# Substitutions in a minibinder against a RelE family toxin

The starting design is a 68-residue minibinder that lays its second and third helices, and the loop after them, against a largely helical face of its target. That target is a type II toxin-antitoxin system RelE family toxin from Desulfonatronovibrionaceae, possibly a single domain of it. Every structure shown here, and every gain or loss reported, is estimated by computation rather than measured.

Target sequence: MSLASWKIRFDRHAKKELLSLDRQGQADIWSYLLNRIAPAEDPRIYGDPLRKDLAGFWKYRVGSYRIIVEIRDQELVVLVVRVGNRKNVYGGH

Starting binder sequence: MKTLTELIKEFIEYMKQGNKKKALKIAKKILEILRQGVKLTEEEDKLLEKFMDIFGKEFFGFDNIEIQ

Here is the predicted structure of the unmutated complex.
Amino acid sequence: MSLASWKIRFDRHAKKELLSLDRQGQADIWSYLLNRIAPAEDPRIYGDPLRKDLAGFWKYRVGSYRIIVEIRDQELVVLVVRVGNRKNVYGGH
Amino acid sequence: MKTLTELIKEFIEYMKQGNKKKALKIAKKILEILRQGVKLTEEEDKLLEKFMDIFGKEFFGFDNIEIQ
């Protein structure tokens, strides 16, 4: 039984990015979010904080994909703001 | 072992009944099959599109997300 159950939400752009992936990619990302992030006590432990113009955001690695989120502790929400292949998620570096 | 089509139909039925707990268990099985990279028939893909729409709306709030 989880003491915390994070709601996973997508902003409009991230939703479009997710839906542009093939079915396997969508499933990989949804499974990661449902099985690892949503039931986590602190979802930050699985990710890396971003810096500079993206300070306050977090990045997850899901196979070849990257997910950028904002974690809203007050609402217990993990808001996905970017989804993409590591080659297609700019920060390009 | 149930087929992808059978699982999607079960998911939809549980959602019609309001049984989100059982629907979620089925959804996780569907996602696991898809993670394996299986090729889908045209019929399977159309059913899967319905699953993705319902699942995204009900469990990920696709209809509730706004940025502007």

Much of the modelled interface is hydrophobic. Binder residues Leu31, Met52, Phe55, Phe60 and Phe62 gather around target Trp30. Phe60 also reaches target Ile8, Phe10 and Leu34, while Phe62 lies against target Phe10 and Lys15. Binder Leu31 and Leu34 rest on target Ala27.

Charged residues border this patch. Binder Arg35 forms a salt bridge with target Asp28 and a backbone hydrogen bond with target Gln24. Target Arg23 pairs with binder Asp45 and leans on binder Leu48.

Each design below carries a substitution in the binder and is compared with the incumbent, the best design up to that point, beginning with the starting sequence.

## 1. Phe55Trp

Phe55Trp is expected to hurt binding. In the binder's third helix, phenylalanine sits against target Trp30 and Leu34, and tryptophan touches the same residues. The larger ring finds no new partner and may crowd an already occupied patch. The starting design remains the incumbent.

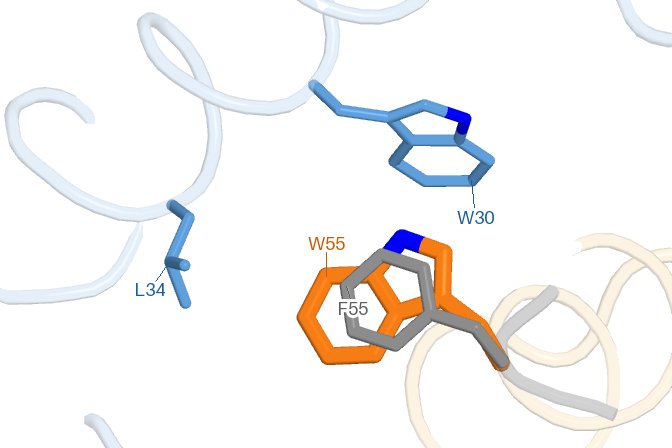
Phe55Trp beside target Trp30 and Leu34, with the old side chain in gray, the new one in orange and target residues in blue. In every panel, a dashed line is a polar contact in that particular model; a bond that most other predictions lack is treated as absent in the text.

## 2. Phe60Asn

Phe60Asn is expected to hurt greatly and is not kept. Phe60, in the third helix, spans target Ile8 and Phe10 on a strand and Trp30 and Leu34 on a helix. With asparagine, the binder can no longer be placed reliably on the target. A small polar amide is probably a poor replacement for a broad ring in such nonpolar surroundings.

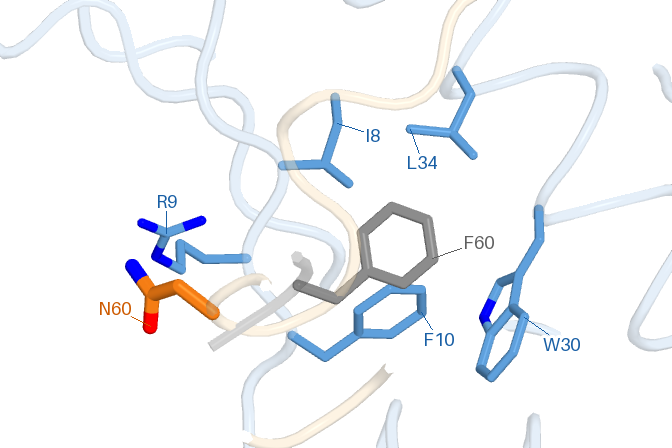
Phe60Asn, laid onto the earlier design's pose, with target Ile8, Arg9, Phe10, Trp30 and Leu34.

## 3. Phe60Ile

With Phe60Ile, the change is again expected to hurt badly. Isoleucine preserves hydrophobic character, yet no dependable binding arrangement emerges. Its short, branched side chain presumably cannot bridge the target's strand and helix as the ring does, which suggests that shape matters here as well as polarity. Phe60 stays.

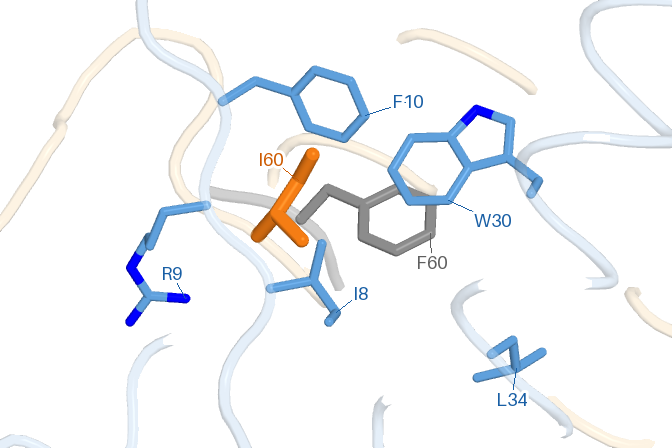
Phe60Ile with target Ile8, Arg9, Phe10, Trp30 and Leu34.

## 4. Phe62Arg

Phe62Arg, in the loop after the third helix, is expected to hurt. Phenylalanine lies against target Phe10, Lys15 and Trp30, whereas arginine holds no consistent contact. A positive charge plausibly suits neither the aromatic rings nor the lysine.

The binder also shifts. Its Phe60 picks up target Lys15 and Leu18, and its Leu31 reaches target Ser31, but its Arg35 loses the hydrogen bond to target Gln24 and its packing against Ala27 and Asp28. The incumbent is unchanged.

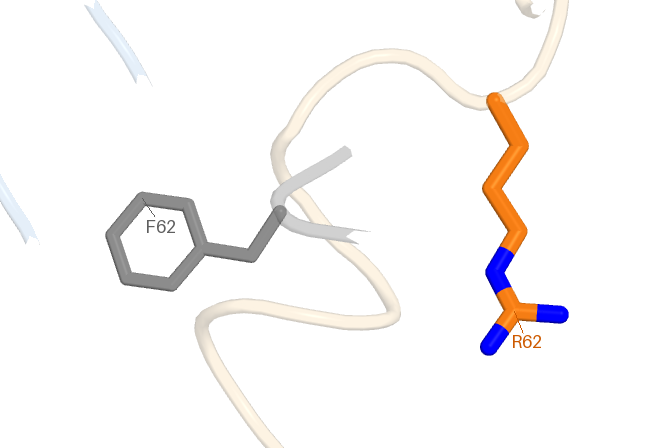
Phe62Arg, with the old binder laid onto the new pose and no target residue near enough to be drawn.

## 5. Leu34Phe

Leu34Phe is expected to hurt severely and is dropped. Binder Leu34, in the second helix, rests on target Ala27, and with phenylalanine the placement of the binder becomes uncertain. Alanine's small side chain lets helices approach closely, so a rigid ring may not fit, although no reliable structure is available to show a clash.

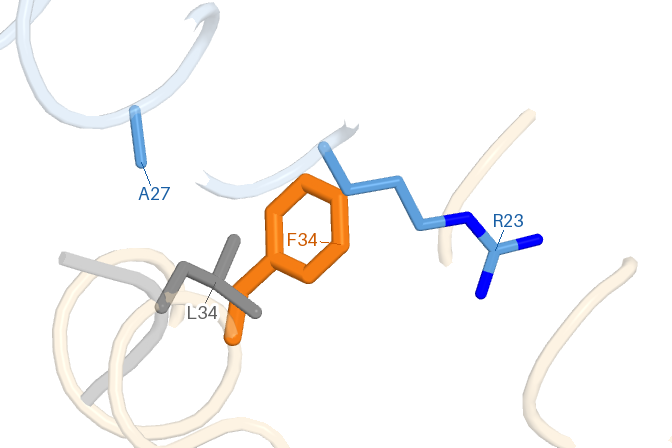
Binder Leu34Phe near target Arg23 and Ala27.

## 6. Phe60Leu

The substitution Phe60Leu is expected to hurt by a wide margin. As with asparagine and isoleucine, the model gives no trustworthy complex. Leucine is hydrophobic and well suited to helices, so the likeliest reading is that the surface formed by target Ile8, Phe10, Trp30 and Leu34 needs the reach and flat face of the ring. The starting design stands.

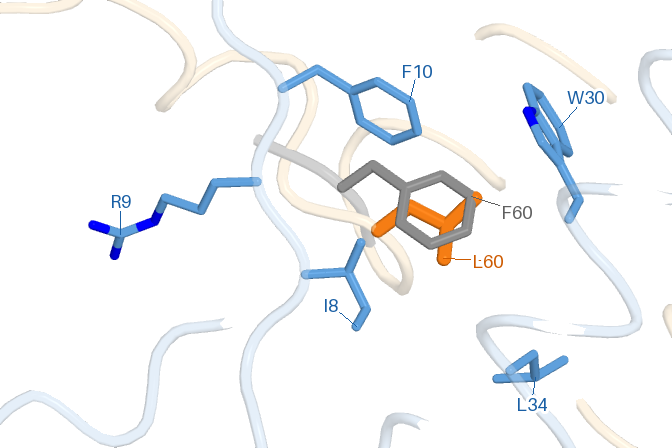
Phe60Leu with target Ile8, Arg9, Phe10, Trp30 and Leu34.

## 7. Phe55Leu

Phe55Leu is expected to help, and this design becomes the incumbent. Leucine keeps the contact with target Trp30 and gives up the one with target Leu34. Elsewhere, binder Lys28 now meets target Asn35, binder Leu31 reaches target Ser31, and binder Phe62 makes a backbone hydrogen bond with target Lys15.

Taken with the tryptophan result, this suggests that less bulk at position 55 lets the surrounding residues settle against the target.

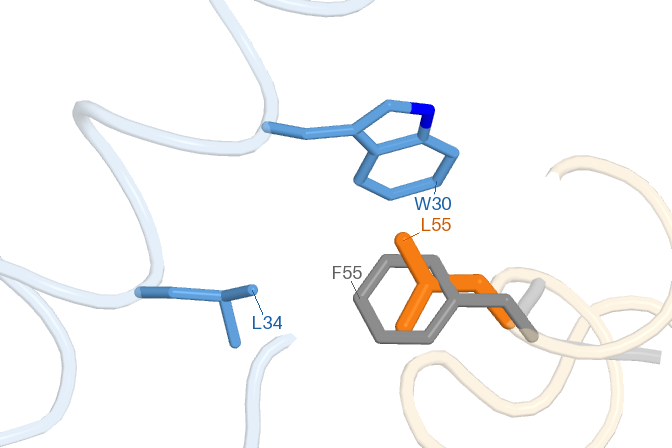
Phe55Leu beside target Trp30 and Leu34.

## 8. Leu24Phe

Leu24Phe is expected to hurt substantially. Binder Leu24, in the second helix, touches target Leu34, and phenylalanine does too, but the contact between binder Lys28 and target Asn35 disappears. The ring may hold this end of the helix away, though so small a change in contacts does not fully explain the size of the effect. Leu24 is retained.

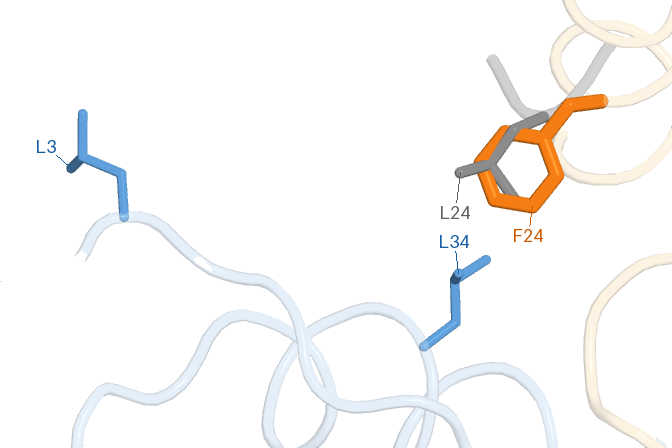
Leu24Phe near target Leu3 and Leu34.

## 9. Leu40Thr

Leu40Thr is expected to help and joins Phe55Leu in the incumbent. In the loop between the binder's second and third helices, leucine only grazes target Arg23, while threonine forms a hydrogen bond with it. A small polar residue seems a better neighbour for this charged side chain. Binder Met52 also gains a contact with target Gln26, and the backbone hydrogen bond between binder Phe62 and target Lys15 is lost.

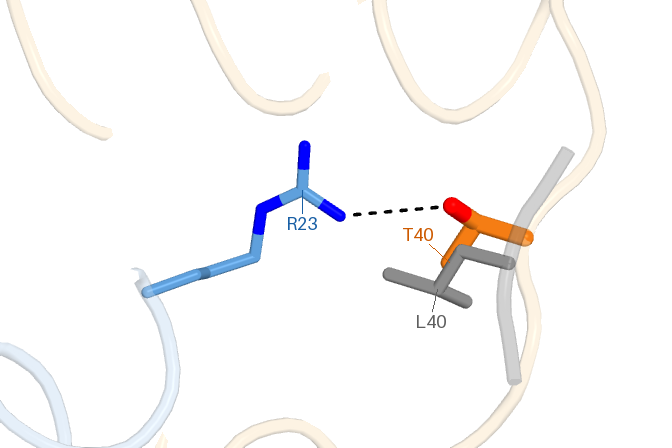
Leu40Thr next to target Arg23.

## 10. Gly56Met

Gly56Met, in the third helix, is expected to hurt. Glycine hardly reaches target Trp30, whereas methionine extends to target Phe10, Lys15, Leu18 and Trp30. Its neighbours lose ground, however: binder Phe60 parts from target Phe10 and Leu33, and binder Phe62 from target Trp30. The new side chain appears to compete with these rings for the same surface, and it is not adopted.

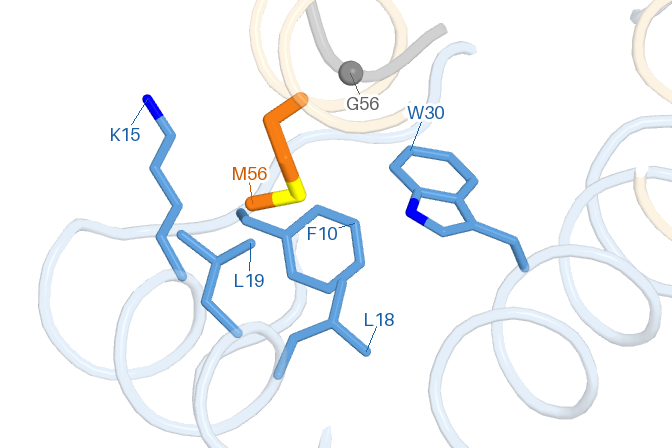
Gly56Met among target Phe10, Lys15, Leu18, Leu19 and Trp30.

## 11. Gly56Trp

Gly56Trp is likewise expected to hurt. Tryptophan reaches the same target residues as methionine, while binder Met52 loses target Gln26, binder Phe60 loses target Leu33 and binder Phe62 loses target Phe10. Both large side chains trade existing contacts for new ones, so the room left by glycine probably serves the neighbouring packing. The incumbent keeps Gly56.

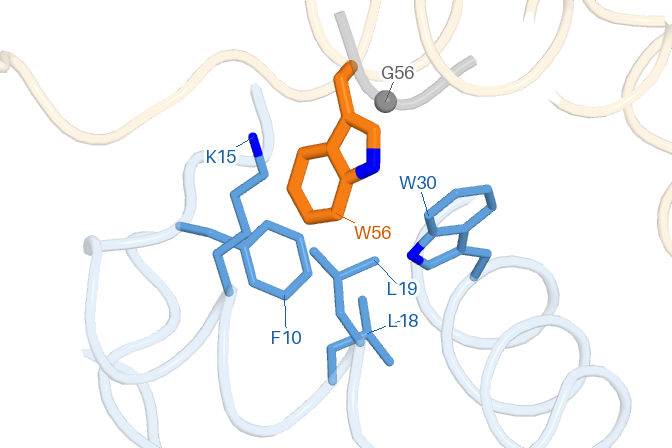
Gly56Trp among target Phe10, Lys15, Leu18, Leu19 and Trp30.

## 12. Leu48Asn

Leu48Asn is expected to hurt heavily and is set aside. Both side chains, in the third helix, touch target Arg23, and the only contact lost is between binder Met52 and target Gln26. The contacts therefore explain little. Leucine may cover the nonpolar stem of the arginine better, and asparagine's low helix propensity may unsettle the binder itself.

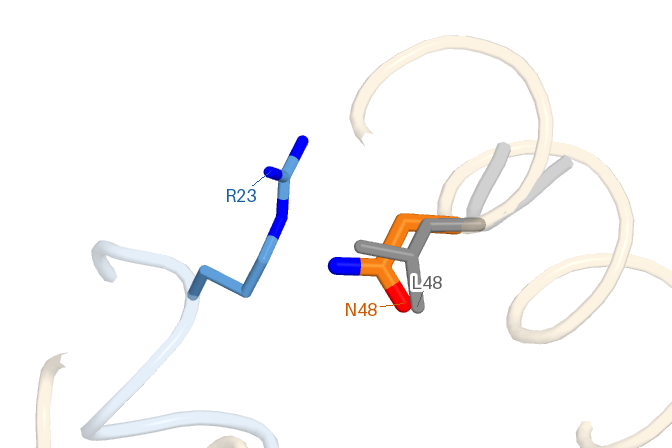
Leu48Asn against target Arg23.

## 13. Asp63Gln

Asp63Gln is expected to hurt. In the incumbent, Asp63 in the loop after the third helix forms a salt bridge with target Lys15. Neutral glutamine makes no lasting contact with the target, which suggests that the negative charge helps tether this loop. Aspartate is kept.

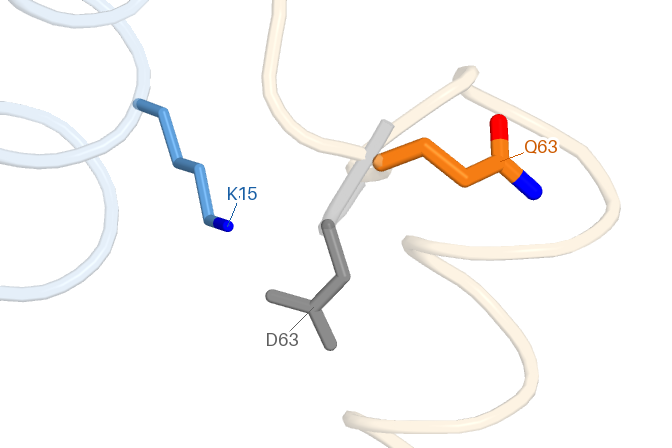
Asp63Gln near target Lys15.

## 14. Arg35Trp

Arg35Trp is expected to hurt markedly. Arginine, in the second helix, makes a salt bridge with target Asp28 and a backbone hydrogen bond with Gln24, and lies along Ala27 and Asp28. Tryptophan forms neither bond, resting instead on target Asp28, Ser31, Tyr32 and Val62.

The interface rearranges around it. Binder Lys28 and Leu31 gain backbone hydrogen bonds with target Asn35 and Ser31 respectively, and binder Met52 meets target Ala27. Meanwhile binder Leu24 and Lys28 leave target Leu34, and binder Leu34 leaves target Arg23. The new contacts apparently do not make up for the lost charge pair and packing, and the incumbent holds.

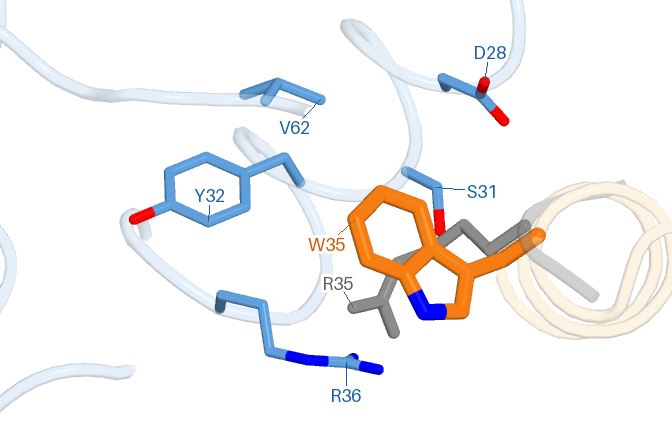
Arg35Trp, with the old binder laid onto the new pose, beside target Asp28, Ser31, Tyr32, Arg36 and Val62.

## 15. Met52Ala

Met52Ala is expected to help, and it enters the incumbent alongside Phe55Leu and Leu40Thr. Methionine in the third helix touches target Gln26 and Trp30, while alanine keeps only Trp30. No new contact accounts for the gain. Alanine favors helices and has no flexible side chain to immobilize, so it may fit against the tryptophan at lower cost.

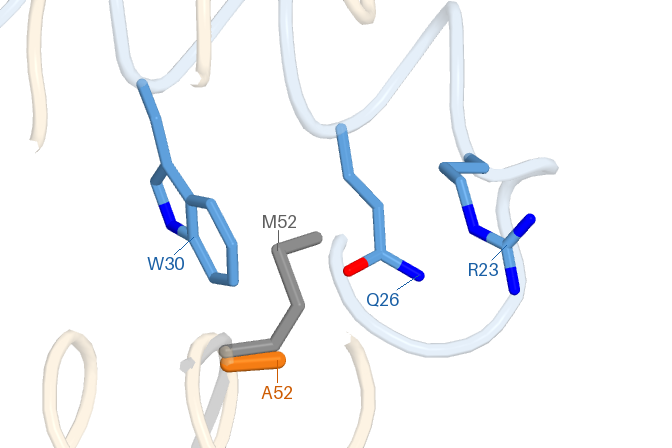
Met52Ala near target Arg23, Gln26 and Trp30.

## 16. Phe62Ile

Phe62Ile is expected to hurt considerably and is not carried forward. Isoleucine touches target Phe10 and Lys15 just as phenylalanine does, and binder Leu34 gains a contact with target Ala27, so the contacts alone do not explain the decline. Since arginine also fares worse at this loop position, the flat aromatic ring probably fits these target residues better than either alternative.

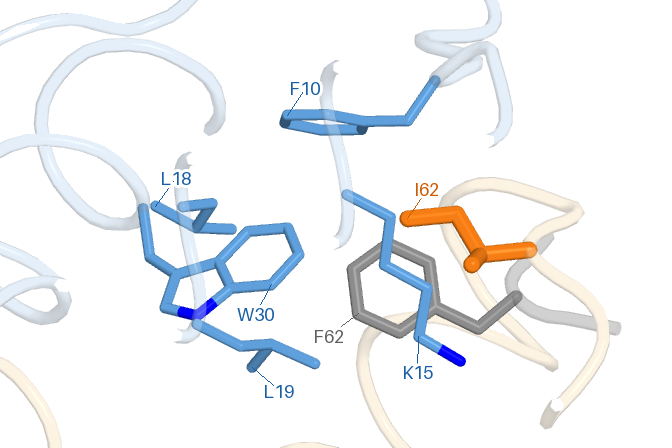
Phe62Ile with target Phe10, Lys15, Leu18, Leu19 and Trp30.

## The final design

The best design combines Leu40Thr, Met52Ala and Phe55Leu. It is predicted to be far better than the starting design, and its interface is modelled with confidence.

Final binder sequence: MKTLTELIKEFIEYMKQGNKKKALKIAKKILEILRQGVKTTEEEDKLLEKFADILGKEFFGFDNIEIQ

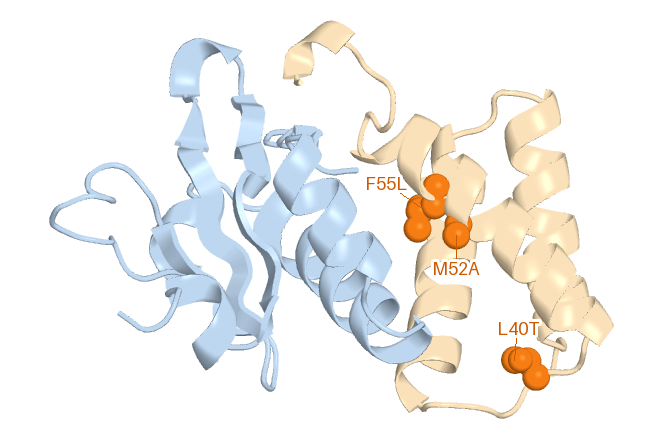
The whole final complex, with the target in pale blue, the binder in pale orange and the side chains that differ from the start as orange spheres.

## What the target wants from a binder

The predictions favor phenylalanine at binder positions 60 and 62. Phe60 covers target Ile8, Phe10, Trp30, Leu33 and Leu34, and Phe62 lies against target Phe10 and Lys15. Even aliphatic replacements fare much worse at both positions.

Around target Trp30, the predictions prefer modest side chains on the binder: alanine at 52, leucine at 55 and glycine at 56. Leucine is also favored over phenylalanine at binder positions 24 and 34. Binder Leu31 contacts target Ala27, Trp30 and Ser31, but is untested.

At the rim, the predictions favor complementary charges, with binder Arg35 facing target Asp28 and binder Asp63 facing target Lys15. Target Arg23 is met by a hydrogen bond from binder Thr40, nonpolar cover from Leu48 and a salt bridge from the untested Asp45.

The changes to avoid, on these predictions, are removing either key ring, giving up the charge pairs, putting asparagine in place of Leu48, and adding bulk at binder positions 24, 34, 55 or 56, even where it creates new contacts.